# Designing an antibody Fv against Redoxin

Target, Redoxin: MADFHGRVILLNLWATWCPPRREEMPSLDRLNAKRGGPDFEVVALSIDRDPDLVKPFYQDFGIRTLKHYVDPTTKVSDTLRAPGVPTTLLIDQEGREIGRAMEPAAWDGPQVEALIDGALLYPSVRDSK

Starting Fv, with heavy (HC) and light (LC) chains each numbered sequentially: VH: QVQLVQSGAEVKKPGSSVKVSCKASGYTFNKYAISWVRQAPGQGLEYLGIIIPEYDYINYNEKFKGRVTITADKSTSTAYMELSSLRSEDTAVYYCARELLDPSIYTFSIDVWGQGTMVTVSS VL: DVVMTQSPLSLPVTLGQPASISCRSSQSLLYSKGNNLLYWFQQRPGQSPRRLIYKASNRDSGVPDRFSGSGSGTDFTLKISRVEAEDVGVYYCMQNMDYPYTFGQGTKLEIK

Every structure and outcome here is a computed prediction, not a laboratory measurement.

## Candidate 1

HC Glu54 forms a salt bridge with target Arg49, HC Tyr55 covers target Trp17 and residues 47–49, and LC Leu37 and Met97 meet target Arg22. What follows from HC E54Q/Y55M with LC L37E/M97E?

Prediction: The calculation strongly disfavors this candidate and finds no reliable pose. Disrupting the Arg49 contacts may contribute, but four replacements cannot be judged separately. The starting Fv remains the template, our best design so far.

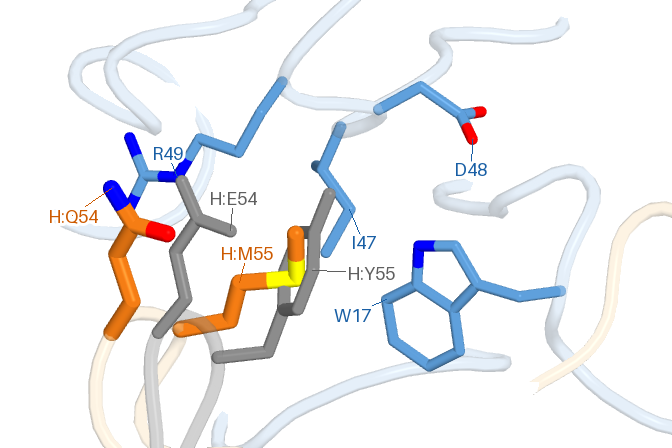
HC E54Q/Y55M beside target Trp17 and Arg49, with old side chains gray, new ones orange and target residues blue. These views use one predicted model apiece and draw its polar contacts as dashes; the description keeps to bonds found in a majority of the models.

## Candidate 2

HC Tyr106 lies against target Thr16, Phe57, Asp60 and Phe61, hydrogen bonding to Asp60 and the helix backbone. Can HC Y106I do that job?

Prediction: Isoleucine is heavily disfavored, and the complex becomes uncertain. A short, branched side chain probably cannot supply the ring's reach or the hydroxyl's bonds.

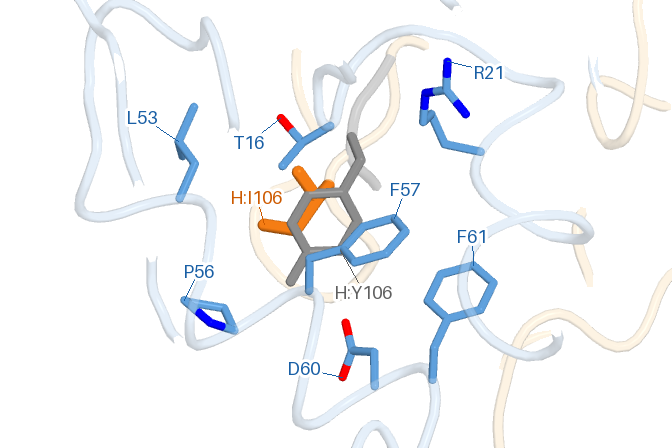
HC Y106I near target Thr16, Phe57, Asp60 and Phe61.

## Candidate 3

HC Tyr57 rests against target Trp17. What happens when HC Y57F removes only its hydroxyl?

Prediction: The replacement is strongly disfavored, leaving no dependable binding geometry. Phenylalanine keeps the ring, so the Trp17 contact does not explain this.

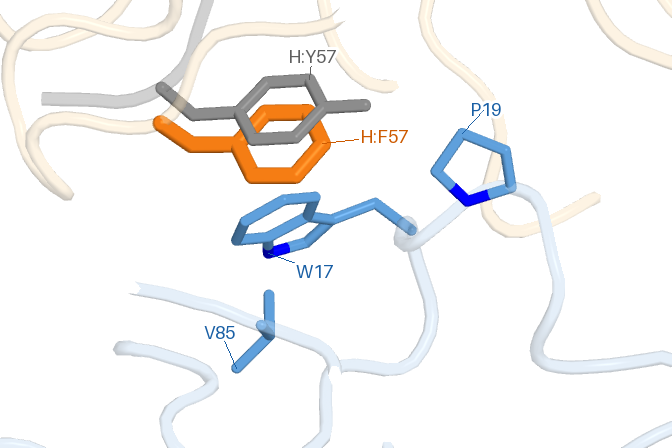
HC Y57F with target Trp17, Pro19 and Val85.

## Candidate 4

HC Tyr55 touches target Trp17, Ile47, Asp48 and Arg49, and bonds to the Arg49 backbone. Would HC Y55E, a negative charge near that arginine, suit the site?

Prediction: The calculation disfavors it by a wide margin and cannot place the antibody confidently. A possible charge pair seems a poor substitute for broad aromatic packing.

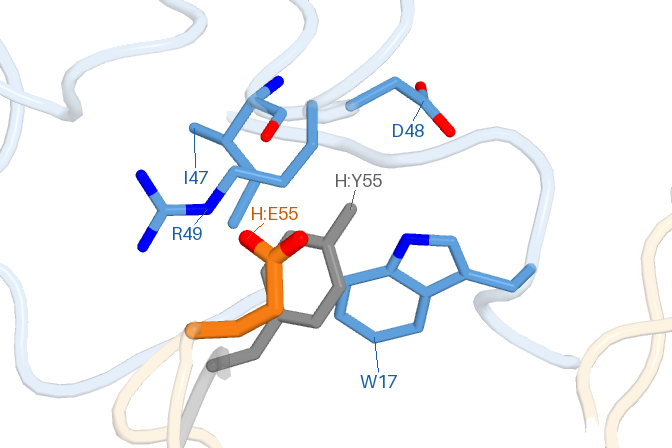
HC Y55E beside target Trp17, Ile47, Asp48 and Arg49.

## Candidate 5

LC Tyr31 leans on target Arg22 and Phe61. How does removing this hydroxyl, through LC Y31F, fare?

Prediction: It is favored and becomes the template. The ring keeps both contacts, while HC Thr107 gains a hydrogen bond to target Arg21. A less polar ring may suit the surface beside Phe61.

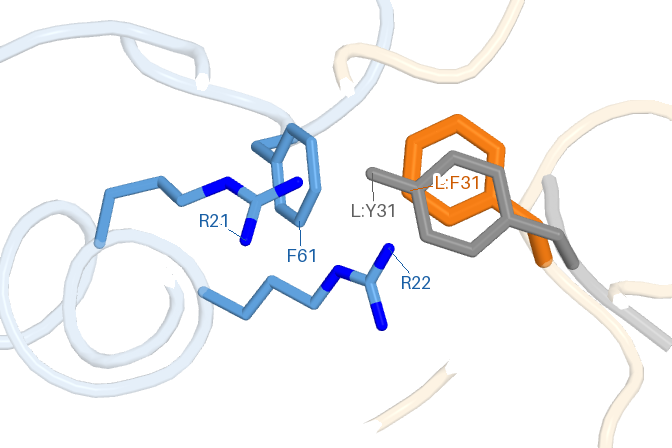
LC Y31F near target Arg21, Arg22 and Phe61.

## Candidate 6

HC Pro103, in the third heavy-chain binding loop, only grazes target Leu53. What does a long, positive side chain do here, in HC P103K?

Prediction: The calculation favors lysine, which joins the template. It lies along target Leu53 and forms a salt bridge with target Asp50. These gains apparently outweigh two losses: HC Glu54's salt bridge to target Arg49 and a hydrogen bond from HC Thr107 to target Arg22.

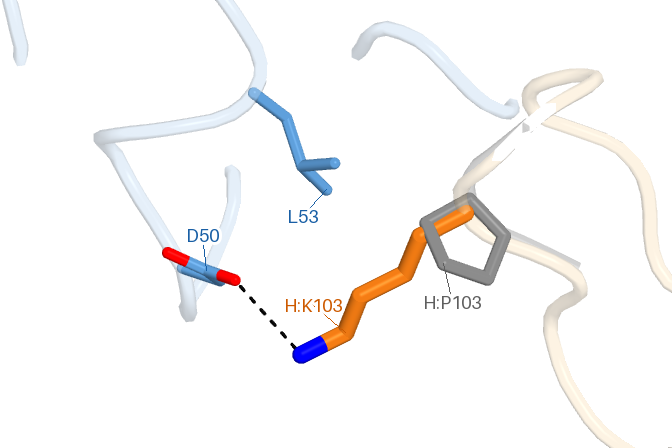
HC P103K with target Asp50 and Leu53.

## Candidate 7

HC Tyr106, LC Phe31 and LC Ser32 meet the target helix carrying Asp60 and Phe61, while LC Asp98 brushes target Arg22. What of HC Y106T with LC F31G/S32R/D98T?

Prediction: This set is strongly disfavored, and no trustworthy pose emerges. Removing two rings from the same helix surface is a plausible cause, though neither replacement is isolated.

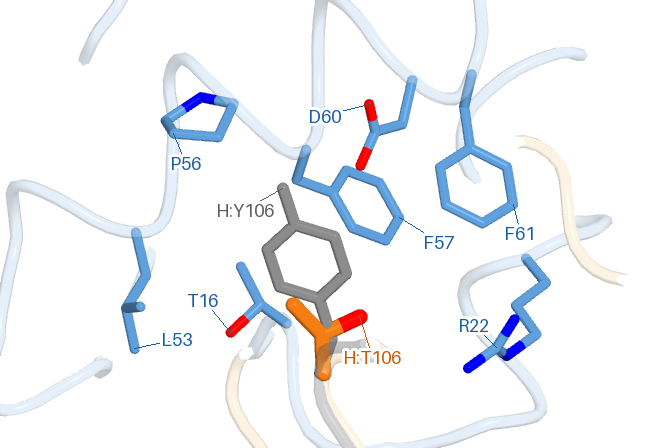
HC Y106T beside target Thr16, Phe57, Asp60 and Phe61.

## Candidate 8

LC Ser32 touches target Asp60, whereas HC Asp56, HC Thr107 and LC Asn96 have no consistent target partner. How does HC D56N/T107Q with LC S32I/N96S compare?

Prediction: The combination is favored, and all four replacements enter the template. LC Ile32 contacts target Phe61 as well as Asp60, and HC Gln107 hydrogen bonds to target Arg21. The other two still make no lasting contact. Added nonpolar surface and longer polar reach may both help, but the credit belongs to the set.

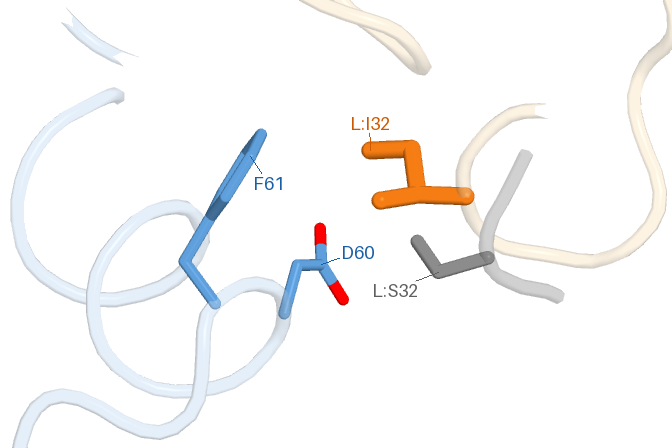
LC S32I next to target Asp60 and Phe61.

## Candidate 9

HC Lys103 pairs with target Asp50 and LC Lys33 with target Asp60, while HC Tyr106 and LC Ile32 flank target Phe61. What comes of HC K103R/Y106W with LC I32R/K33F?

Prediction: The calculation heavily disfavors it. HC Trp106 packs broadly but lacks tyrosine's bonds to the helix backbone. Both lysine salt bridges disappear, as does one between LC Asp98 and target Arg22. New backbone bonds from LC Arg32 apparently cannot compensate.

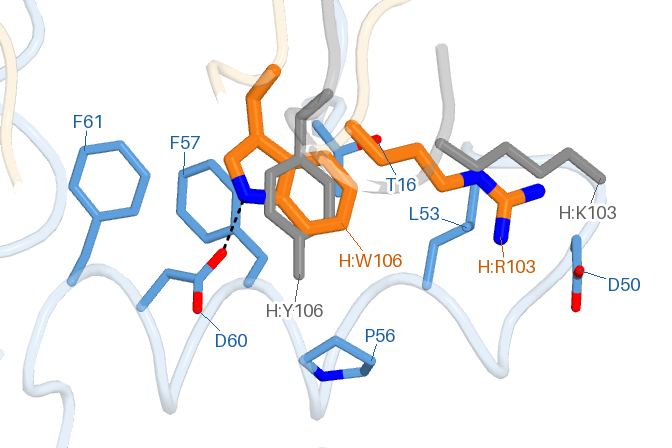
HC K103R/Y106W near target Asp50, Leu53, Phe57 and Asp60.

## Candidate 10

HC Leu100 makes no regular contact with the target. Does constraining its backbone with HC L100P matter?

Prediction: The calculation is indifferent, so the template keeps leucine. Proline does not engage the target either, and the loop seems to tolerate it.

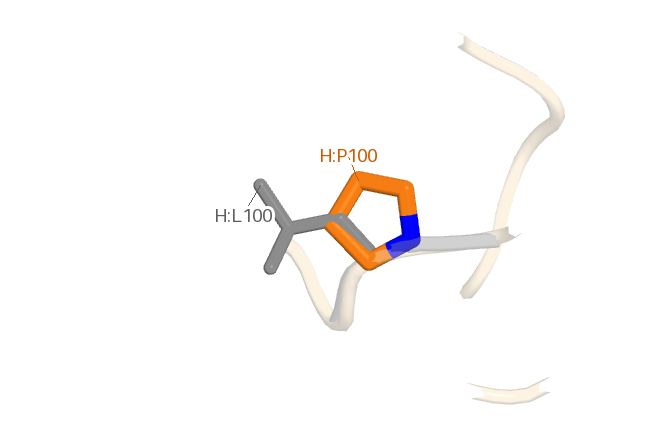
HC L100P, with no target residue near enough to draw.

## Candidate 11

HC Tyr55 and Tyr57 border target Trp17, while HC Lys103 and LC Asp98 pair with target Asp50 and Arg22, respectively. Where does HC Y55Q/Y57F/K103P with LC D98Q lead?

Prediction: It is strongly disfavored. Both salt bridges vanish, and HC Gln55 no longer contacts target Asp48 or Arg49, although HC Phe57 still meets Trp17. Several losses probably add up.

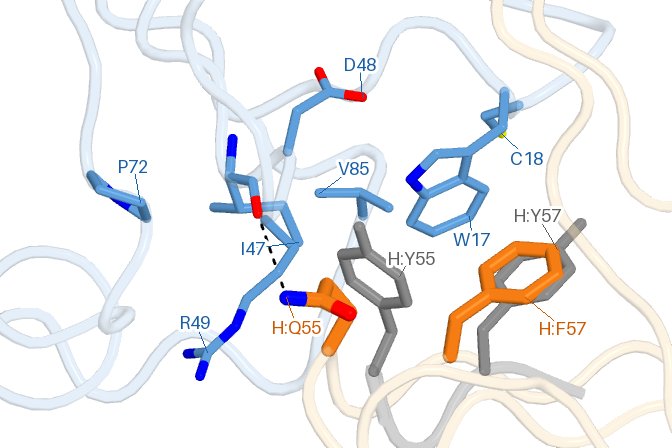
HC Y55Q/Y57F with target Trp17, Ile47, Asp48 and Arg49.

## Candidate 12

HC Phe108 sits against target Trp17. Will another hydrophobic residue serve, as in HC F108L?

Prediction: Leucine is disfavored by a large margin. It scarcely reaches Trp17, and hydrogen bonds from HC Glu54 to target Arg49 and HC Gln107 to target Arg21 are lost, though HC Lys31 now touches Arg49. The ring may help seat the wider interface.

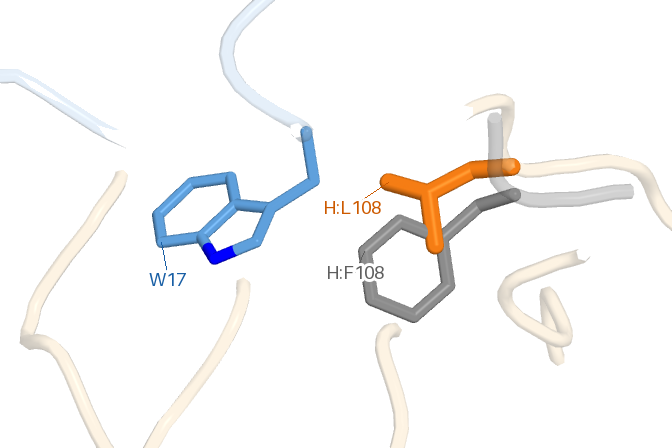
HC F108L beside target Trp17.

## Candidate 13

HC Ile52, Tyr55 and Phe108 surround target Trp17, and LC Asp98 pairs with target Arg22. What does added bulk bring, in HC I52Y/Y55W/F108W with LC D98W?

Prediction: The calculation strongly disfavors this candidate. All three new HC rings touch Trp17, but HC Trp55 trades target Asp48 and Arg49 for Thr74 and lacks tyrosine's hydrogen bonds. The Arg22 salt bridge also goes. Bulk seems unable to replace those polar contacts.

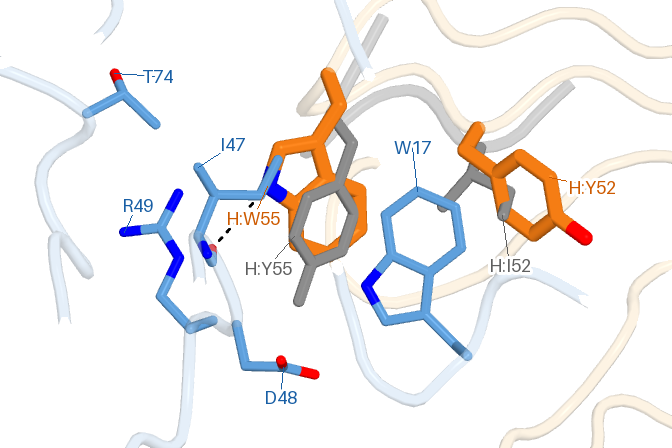
HC I52Y/Y55W near target Trp17, Ile47, Arg49 and Thr74.

## Candidate 14

HC Leu101 also adjoins target Trp17. How does a single enlargement, HC L101W, turn out?

Prediction: Tryptophan is disfavored. It keeps the Trp17 contact, but HC Lys103 loses its salt bridge to target Asp50 and HC Gln107 its bond to target Arg21. The larger ring may displace the loop carrying them.

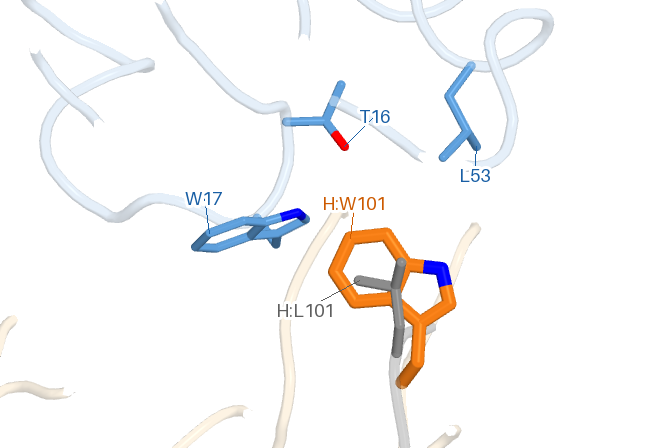
HC L101W with target Thr16, Trp17 and Leu53.

## Candidate 15

HC Tyr57 meets target Trp17, HC Tyr106 bonds to the target helix, LC Met97 skims target Arg22, and LC Tyr99 covers target Pro19. What about HC Y57F/Y106F with LC M97Y/Y99N?

Prediction: The calculation disfavors the set. Both phenylalanines stay packed, and LC Tyr97 engages Arg22. However, HC Phe106 lacks the hydrogen bonds to target Pro56, Phe57 and Asp60, and LC Asn99 leaves Pro19. Either loss could contribute.

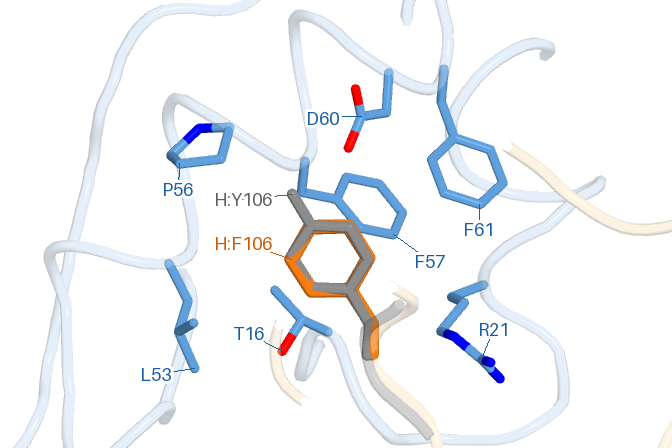
HC Y106F beside target Pro56, Phe57, Asp60 and Phe61.

## Candidate 16

LC Met97 makes only glancing contact with target Arg22. What changes with the polar replacement LC M97Q?

Prediction: It is neither favored nor disfavored, and the template stands. Glutamine hydrogen bonds to Arg22, but LC Asp98 loses its salt bridge to that arginine, suggesting an even exchange.

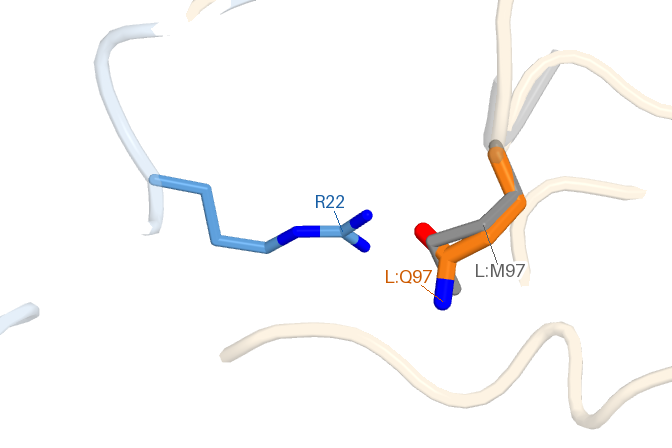
LC M97Q next to target Arg22.

## What the predictions favor

Candidate 8 is the best overall, carrying HC D56N/P103K/T107Q and LC Y31F/S32I/N96S. The calculation strongly favors it over the start, with moderate confidence in its interface.

Final Fv: VH: QVQLVQSGAEVKKPGSSVKVSCKASGYTFNKYAISWVRQAPGQGLEYLGIIIPEYNYINYNEKFKGRVTITADKSTSTAYMELSSLRSEDTAVYYCARELLDKSIYQFSIDVWGQGTMVTVSS VL: DVVMTQSPLSLPVTLGQPASISCRSSQSLLFIKGNNLLYWFQQRPGQSPRRLIYKASNRDSGVPDRFSGSGSGTDFTLKISRVEAEDVGVYYCMQSMDYPYTFGQGTKLEIK

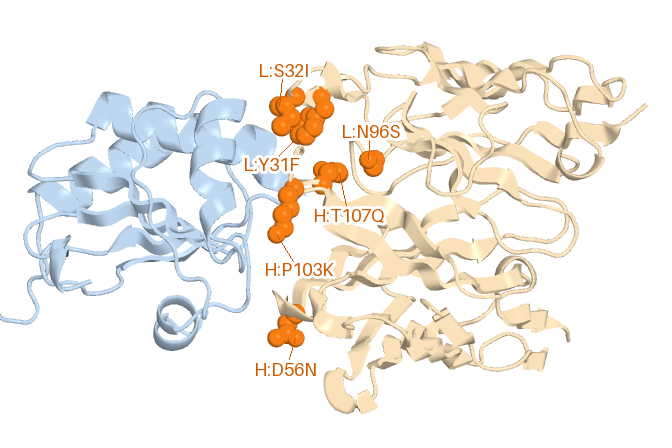
The final complex, with the target pale blue, the binder pale orange and side chains that differ from the start as orange spheres.

The modelled interface rests on two target patches. Trp17 is surrounded by HC Ile52, Tyr55, Tyr57, Leu101 and Phe108, and single replacements support keeping the last four. The target helix bearing Phe57, Asp60 and Phe61 takes HC Tyr106, which offers both a ring and a hydroxyl, alongside nonpolar LC Phe31 and Ile32.

Around these patches, the predictions favor complementary charges: HC Lys103 and LC Lys33 facing target Asp50 and Asp60, and HC Glu54 and LC Asp98 facing target Arg49 and Arg22. All four salt bridges appear in the final model, though only Lys103 is tested alone. HC Gln107 adds a polar partner for target Arg21, and LC Tyr99 a ring over target Pro19.

The calculations argue against removing the central aromatic rings, enlarging the residues around Trp17, or trading salt bridges for bulk. They favor keeping the core intact and refining its edges.